The target is a DMP19 family protein from Deinococcus multiflagellatus.

Target sequence: MTITDCPPHEPYEALLDRLLHQLPPTRAAYPAFLDSLSQRDRHLLVLQGLHSQVCNGGFAQWISNRYAVQDGPTVLLALDRMRQQGEPDAAALAVQVDALVRQASQIAGQAEDGDVPDNSLGDLDQLDDRYSALSDEFGLAVQGYLLAWT

Starting minibinder sequence: MSEEKRRNRDLQRELERELEEAEREELEEEGISFDEVAEEIDEEEVEDYLEEFESNSIVKLFLKAEDVLNPKDFKFIKAKFLAYLVFELLK

Structure prediction before any mutation:
């Protein structure tokens, strides 16, 4: 690897694209892959995973694709570090997203194989609305957090 | 939930259901799962054959999904789909 292979301010999409190319082809191999990553890359993968899932198909999608189980604990660790080490605005967003993730994860605990009960979809829609209100700012805050990683 | 977000999830589930059914059939016949094949595939090589199967219903679903699904989930689906395509090429 050359010294220009991964510059610190590389576009966010390029960082994520590199991790997506490294993903194993099977869900069964994913936990070992996640464990093999540096802490920064692990946080990038799960925070951008959360953001893209909720923006694409809501928390219901995040749950149905099993990420509440697979990524959830790491998302909470990442948000906690972001709260402790981020700029004040980023830390405030991390607290708000932490609350949403914990509520979605509680609903996910009631799902069978990612199938969210019909009577929980309204609660998830409300979480999606709260996330949508802060999602652009949160996406930028995650980028700043990861690019400032030391 | 917006209609678009629900449509994305429904498309993903439909494609996954079709691939799971196809995988079950091949597992019974050959004893090899799509996951095992997916770990050995040269994706670029197999993708060159997509045009030969344009009328195949699973291929149509896959091509539709490529434009709209979350890239992370699409990666897993693509691996299974390319395994499916390998078995179709062998027929």
């Amino acid at each position: 690897m050359t010294i220009t292979d991964c510059p610190p301010h590389e576009p966010y999409e390029a960082l994520l694209d590199r991790l997506l190319h490294q993903l194993p082809p099977t869900r069964a191999a994913y936990p070992a892959f996640l464990d093999s990553l540096s802490q920064r890359d692990r946080h990038l993968l799960v925070l951008q995973g959360l953001h893209s899932q909720v923006c694409n198909g809501g928390f219901a999608q995040w749950i149905s694709n099993r990420y509440a189980v697979q990524d959830g604990p790491t998302v909470l660790l990442a948000l906690d570090r972001m709260r402790q080490q981020g700029e004040p605005d980023a830390a405030a967003l991390a607290v708000q997203v932490d609350a949403l993730v914990r509520q979605a994860s509680q609903i996910a605990g009631q799902a069978e194989d990612g199938d969210v009960p019909d009577n929980s979809l309204g609660d998830l829609d409300q979480l999606d609305d709260r996330y949508s209100a802060l999602s652009d700012e949160f996406g930028l805050a995650v980028q700043g957090y990861l690019l400032a990683w030391t | 939930m917006s209609e678009e977000k629900r449509r994305n999830r429904d498309l993903q589930r439909e494609l996954e259901r079709e691939l799971e059914e196809a995988e079950r059939e091949e597992l019974e016949e050959e004893g090899i799962s799509f996951d095992e094949v997916a770990e050995e595939i040269d994706e670029e090589e197999v993708e060159d054959y997509l045009e030969e199967f344009e009328s195949n219903s699973i291929v149509k679903l896959f091509l539709k999904a490529e434009d709209v699904l979350n890239p992370k989930d699409f990666k897993f689906i693509k691996a299974k789909f390319l395994a499916y395509l390998v078995f179709e090429l062998l027929k």

All structures and changes in binding described here are computed predictions, not measurements.

## Round 1: Asn56Asp and Lys72Ile

Given Asn56Asp and Lys72Ile, the model would expect improved binding. Binder position 56 lies in a loop and makes no lasting contact with the target as either residue. In the binder's helix 5, Lys72 hydrogen-bonds to and rests against target Tyr30, touches Tyr67 and forms a salt bridge with Asp71. Ile72 trades these for packing against target Leu20 and Leu23.

A branched hydrocarbon side chain suits a pair of leucines and is cheaper to bury than a charged one. That may explain the gain, although neither mutation is tested alone. Both are carried forward in the template, the best design so far.

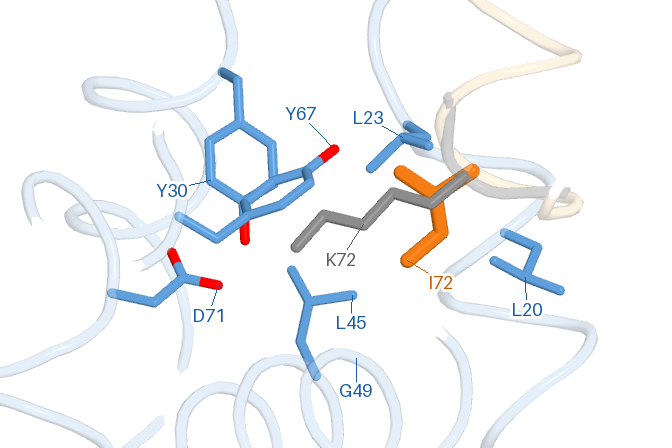
Lys72Ile near target Leu20, Leu23, Tyr30 and Asp71, with the old side chain in gray, the new one in orange and target residues in blue. Dashes in these pictures mark polar contacts in a single prediction; the text follows the consensus of the predictions, so the two can differ.

## Round 2: Lys5Glu and Ala38Lys

The Lys5Glu, Ala38Lys variant's predicted affinity sinks far below the template's. In the template, Lys5 of helix 1 lies against target Asn56 and Gly57, while Ala38 of helix 2 has no consistent contact. The variant cannot be placed reliably on the target, so its contacts are unknown. Glutamate reverses the charge near target Asp128 and could be repelled, but Ala38Lys may also contribute. Neither is kept.

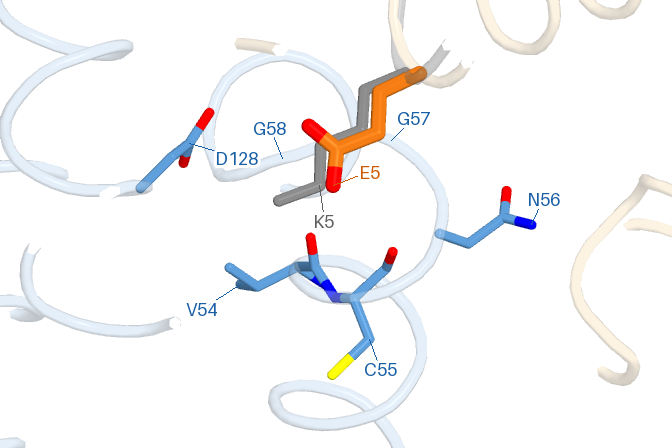
Lys5Glu near target Asn56, Gly57 and Asp128, with the variant laid onto the template's pose.

## Round 3: Ala38Lys and Phe76Gly

Engineered into the template, Ala38Lys and Phe76Gly are predicted to loosen binding greatly. Phe76, in binder helix 5, spreads its ring across target Pro25, Thr26, Arg27 and Tyr30, and the variant has no dependable binding mode. Glycine removes that whole side chain and tends to destabilize helices, making it a plausible cause. However, Ala38Lys is shared with the previous round, and its own effect remains unresolved despite its lack of a known contact. The template is unchanged.

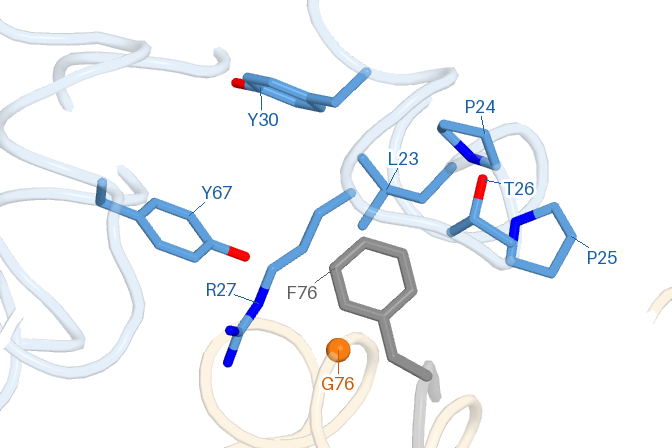
Phe76Gly beside target Pro25, Thr26, Arg27 and Tyr30.

## Round 4: Lys5Arg

Given Lys5Arg alone, the model would expect diminished binding. Like lysine, Arg5 lies against target Asn56 and Gly57. It also reaches Asp128 and forms salt bridges with Asp128 and Asp129, while binder Asn8 gains contact with target Asn56.

These added contacts do not explain the decline. Exposed salt bridges may barely repay the cost of displacing water and fixing a flexible side chain in place. Positive charge alone is evidently not enough here, and Lys5 stays.

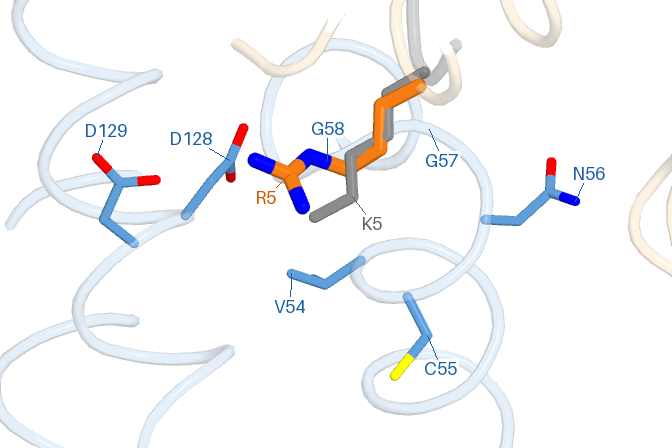
Lys5Arg with target Asn56, Gly57, Asp128 and Asp129.

## Round 5: Ile72Pro and Asp73Leu

With Ile72Pro and Asp73Leu, predicted affinity falls far below that of the template. Binder Ile72 sits against target Leu20 and Leu23. Its helix 5 neighbor Asp73 forms a salt bridge with target Arg27 and hydrogen bonds with Gln53, Asn65 and Tyr67.

No convincing complex emerges for the variant. Leucine cannot satisfy those polar partners, and proline shortens the reach toward the target's leucines while constraining the backbone. Either could account for the loss, and both are dropped.

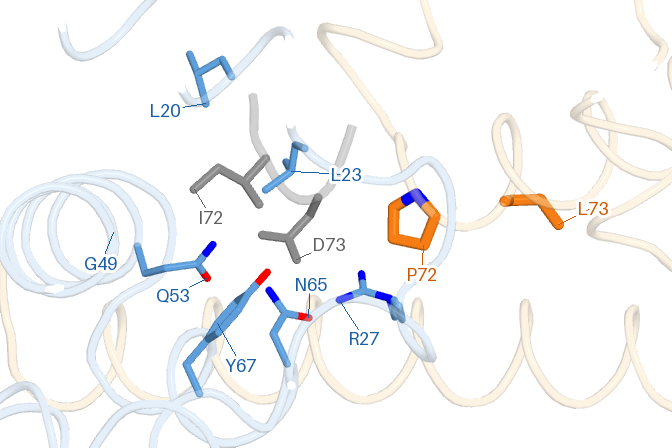
Asp73Leu and Ile72Pro near target Leu20, Leu23, Arg27, Gln53, Asn65 and Tyr67, with the variant laid onto the template's pose.

## Round 6: Val68Lys

Introduced into the template, Val68Lys is predicted to tighten binding. This binder loop residue hydrogen-bonds to target Asn56 through its backbone both before and after the mutation. Elsewhere, binder Asn8 settles against target Asn56, and binder Glu39 against target Pro25.

The lysine side chain has no target partner, so the benefit is probably indirect. It may suit an exposed loop better than valine does, or complement this acidic binder's charge. Lys68 joins the template.

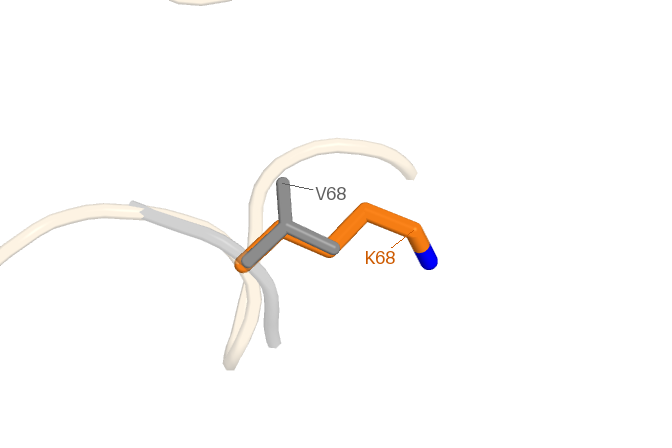
Val68Lys, with no target residue close enough to be drawn.

## Round 7: Leu69Phe and Phe76Pro

Given Leu69Phe and Phe76Pro, the model would expect greatly diminished binding. In the template, loop residue Leu69 only grazes target Asn56, whereas Phe76 covers target Leu23, Pro25, Thr26, Arg27 and Tyr30. The variant's position on the target is uncertain. Proline removes the aromatic ring and a backbone hydrogen-bond donor within helix 5, which seems the likelier problem, though crowding by Phe69 cannot be excluded. Neither is retained.

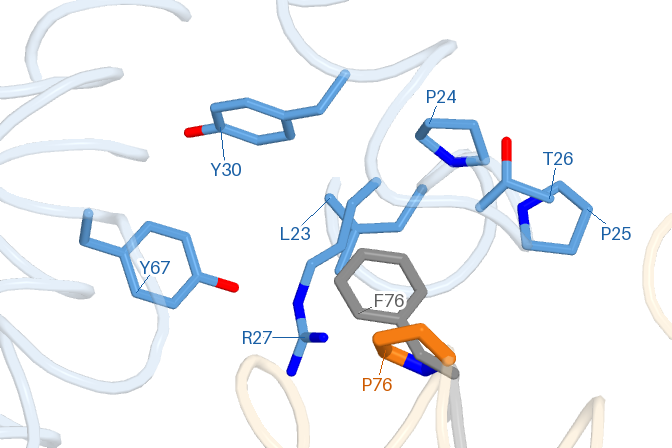
Phe76Pro beside target Leu23, Pro25, Thr26, Arg27 and Tyr30.

## Round 8: Ile72Leu and Lys75Trp

The Ile72Leu, Lys75Trp variant's computed affinity drops well below the template's, by a large margin. In binder helix 5, Ile72 touches target Leu23, whereas Leu72 meets Leu20 and Gln48 and makes a backbone hydrogen bond to Tyr67. Lys75 hydrogen-bonds to the target backbone at Leu20, His21 and Leu23. Trp75 keeps lysine's packing against Leu23 but bonds to the backbone of Pro24 instead.

The rest of the interface shifts too. Binder Asp73 loses its salt bridge with target Arg27, and binder Glu39 leaves Pro25. Binder Glu16 pairs with target Arg66, but binder Arg13, now against target Ser64, comes close to that same positive charge.

Lysine's amino group is well suited to the backbone carbonyls exposed at the end of a target helix, and tryptophan probably cannot replace it. The two mutations are not separated, however, and the template keeps Ile72 and Lys75.

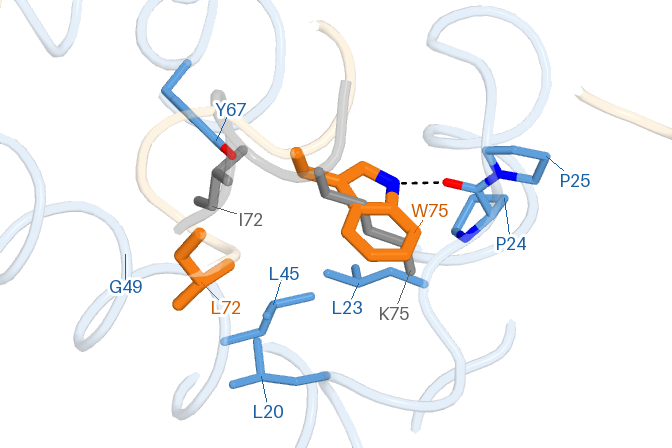
Lys75Trp and Ile72Leu near target Leu20, Leu23, Pro24 and Tyr67, with the old binder laid onto the new pose.

## Round 9: Phe76Met

Placed in the template, Phe76Met is predicted to weaken binding sharply. Met76 still touches target Pro25, Arg27 and Tyr30 but misses Leu23 and Thr26. Nearby, binder Lys75 loses its hydrogen bond to the His21 backbone, Asp73 no longer packs against target Arg27, and Asn70 touches target Ser52 without hydrogen-bonding to it.

This single mutation shows that hydrophobicity alone does not suffice at position 76. A broad, rigid ring probably fills the site and steadies its neighbors better than a flexible chain. Phe76 stays.

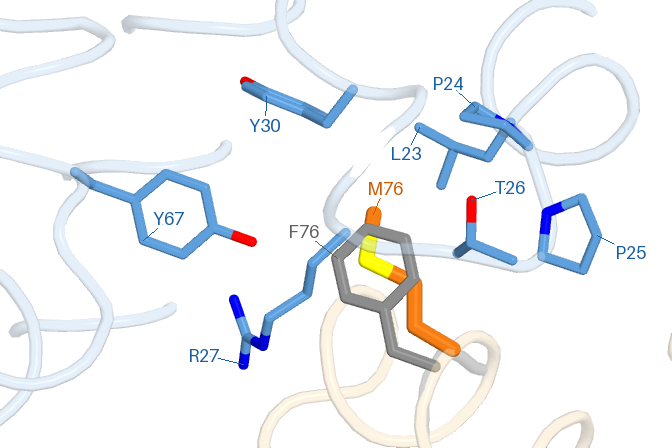
Phe76Met among target Leu23, Pro25, Thr26, Arg27 and Tyr30.

## Round 10: Leu50Val and Asn70Ala

Given Leu50Val and Asn70Ala, the model would expect stronger binding. Position 50, in binder helix 3, has no persistent target contact in either form. In the loop before helix 5, Asn70 hydrogen-bonds to target Ser52 and Gln53, while Ala70 instead nestles against Ser52 and Asn56. Binder Pro71 gains contact with target Leu20 and Ile72 with Leu45, although Asp73 loses its packing against Arg27.

The smaller residue may let the start of helix 5 sit closer to the target's hydrophobic surface, outweighing the lost hydrogen bonds. An indirect contribution from Val50 is also possible. Both mutations enter the template.

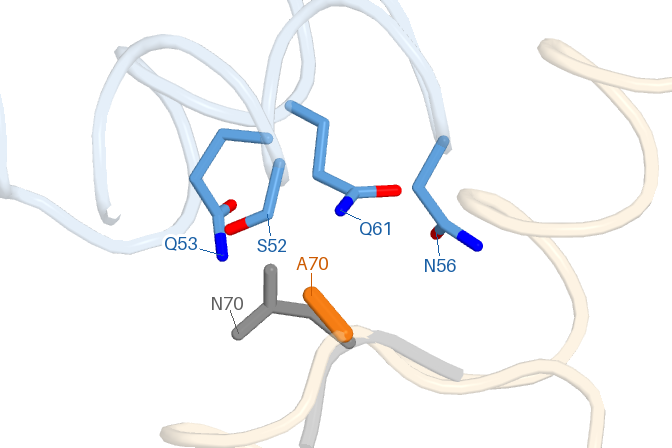
Asn70Ala beside target Ser52, Gln53 and Asn56.

## Round 11: Glu39Leu

The Glu39Leu variant's predicted affinity stays roughly level with the template's. Glu39, in binder helix 2, now only brushes target Pro25 and Thr26. Leu39 makes firmer contact with Pro25, while binder Met1 loses its backbone hydrogen bond to target Asp125. Leucine suits proline's nonpolar ring, but this apparently peripheral contact brings no net benefit. Glu39 is retained.

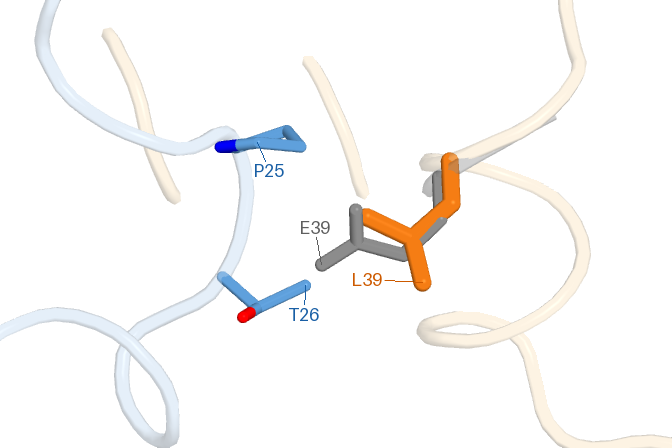
Glu39Leu next to target Pro25 and Thr26.

## Round 12: Lys5His and Arg9Gln

Built into the template, Lys5His and Arg9Gln are predicted to loosen binding severely. Along binder helix 1, Lys5 rests on target Cys55, Asn56 and Gly57, and Arg9 on Ala60 and Gln61. The variant yields no trustworthy placement. Both replacements are shorter and largely uncharged, so they may lose surface coverage as well as attraction to an acidic target. Their separate effects are unknown, and neither is adopted.

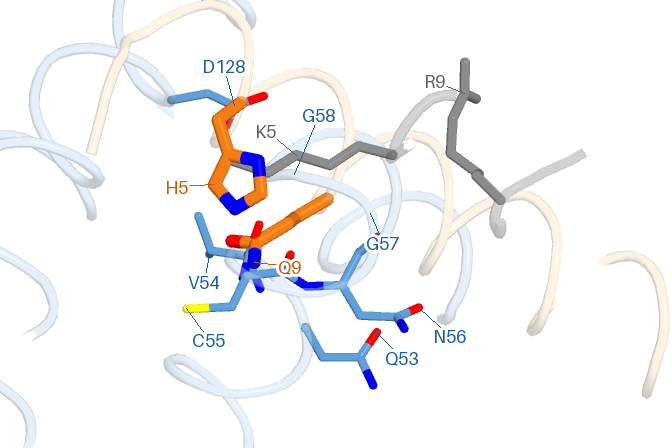
Lys5His and Arg9Gln with target Cys55, Asn56, Gly57 and Asp128, the variant laid onto the template's pose.

## Round 13: Glu16Leu and Asp35His

Given Glu16Leu and Asp35His, the model would expect much weaker binding. Glu16 of binder helix 1 forms a salt bridge with target Arg27, and Asp35 of helix 2 lies against target Thr26. The variant does not settle into a credible complex. Leucine cannot pair with arginine's charge, and histidine adds bulk beside Thr26. Both mutations also remove negative charge from this region, so either may be responsible. The template stands.

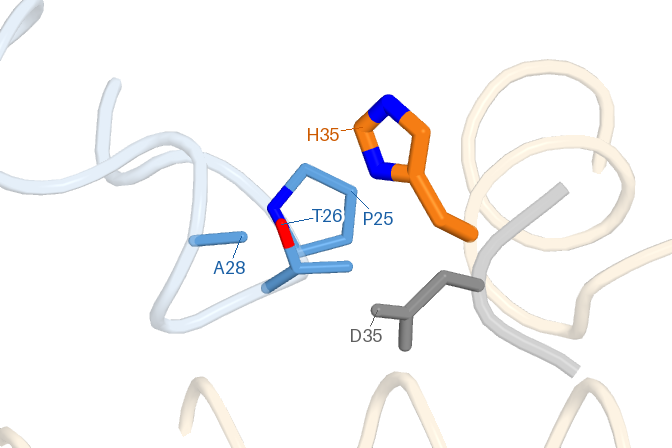
Asp35His near target Pro25, Thr26 and Ala28.

## Round 14: Phe76His

With Phe76His, computed affinity ends up far below the template's. His76 touches target Thr26 and Arg27 but gives up Leu23, Pro25 and Tyr30. Binder Ala70 and Asp73 lose their packing against target Asn56 and Tyr67, respectively, and Lys75 loses its bond to the Leu20 backbone. A new salt bridge from binder Arg6 to target Asp125 does not compensate.

Histidine is aromatic, but smaller and more polar than phenylalanine. Together with the methionine result, this suggests that the site needs a ring that is both broad and nonpolar. Phe76 is kept.

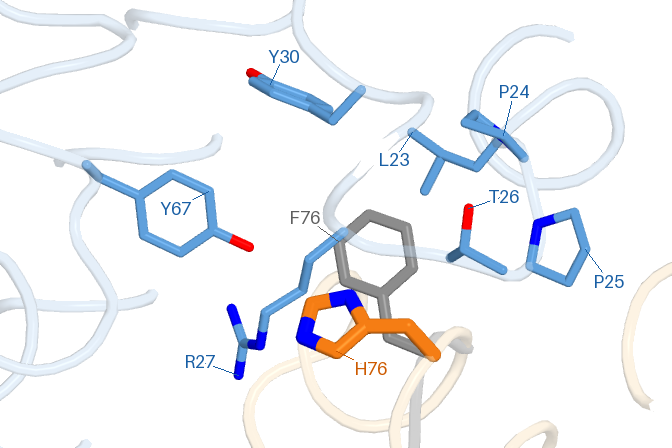
Phe76His among target Leu23, Pro25, Thr26, Arg27 and Tyr30.

## Round 15: Asp73Lys and Ala79Lys

Engineered into the template, Asp73Lys and Ala79Lys are predicted to weaken binding greatly. In binder helix 5, Asp73 links target Arg27, Gln53, Asn65 and Tyr67, while Ala79 fits against Pro25. No reliable bound arrangement is found for the variant. Lys73 would put a positive charge beside Arg27 and remove the carboxylate that accepts hydrogen bonds, and Lys79 may crowd Pro25. Neither effect is isolated, and both mutations are discarded.

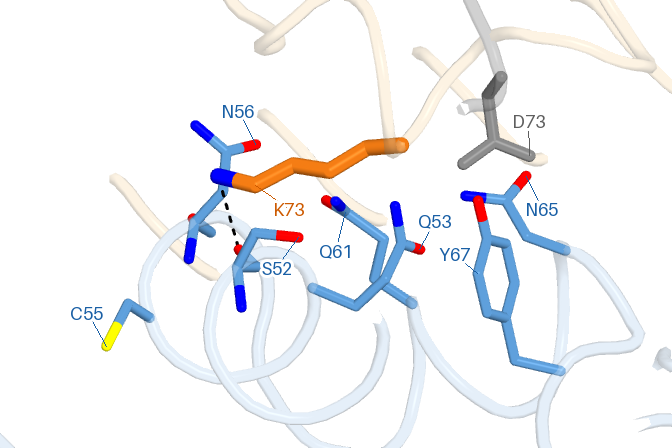
Asp73Lys near target Gln53, Asn65 and Tyr67.

## Final design and target preferences

The best design overall is the template from round 10, carrying Leu50Val, Asn56Asp, Val68Lys, Asn70Ala and Lys72Ile. Its interface is modelled with confidence, and its predicted binding is far better than that of the starting design.

Final sequence: MSEEKRRNRDLQRELERELEEAEREELEEEGISFDEVAEEIDEEEVEDYVEEFESDSIVKLFLKAEDKLAPIDFKFIKAKFLAYLVFELLK

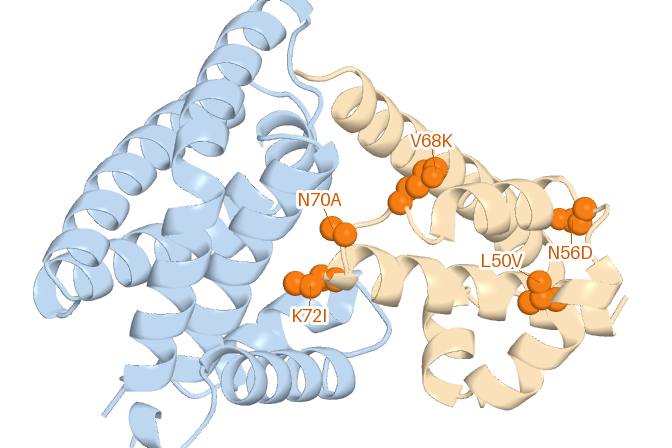
The whole final complex, with the target in pale blue, the binder in pale orange and side chains that differ from the start as orange spheres.

The predictions favor an interface built around binder helix 5. The clearest preference is phenylalanine at 76, covering target Leu23, Pro25, Thr26, Arg27 and Tyr30. Evidence from paired mutations is less direct, but supports a small residue at 70, isoleucine at 72 against the target's leucines, aspartate at 73 for Arg27 and its polar neighbors, lysine at 75 for the target backbone, and alanine at 79 against Pro25.

Outside that helix and its approach, the predictions prefer lysine to arginine at binder position 5 and lysine to valine at 68. Arg9, Glu16 and Asp35 appear worth keeping, though none is tested alone, while position 39 accepts glutamate or leucine.

The predictions argue against flexible or polar substitutes for Phe76, removing acidic partners of target Arg27, and placing glycine or proline at the helix 5 contacts tested. They also caution against counting on added salt bridges or peripheral packing, since neither necessarily improves modelled binding.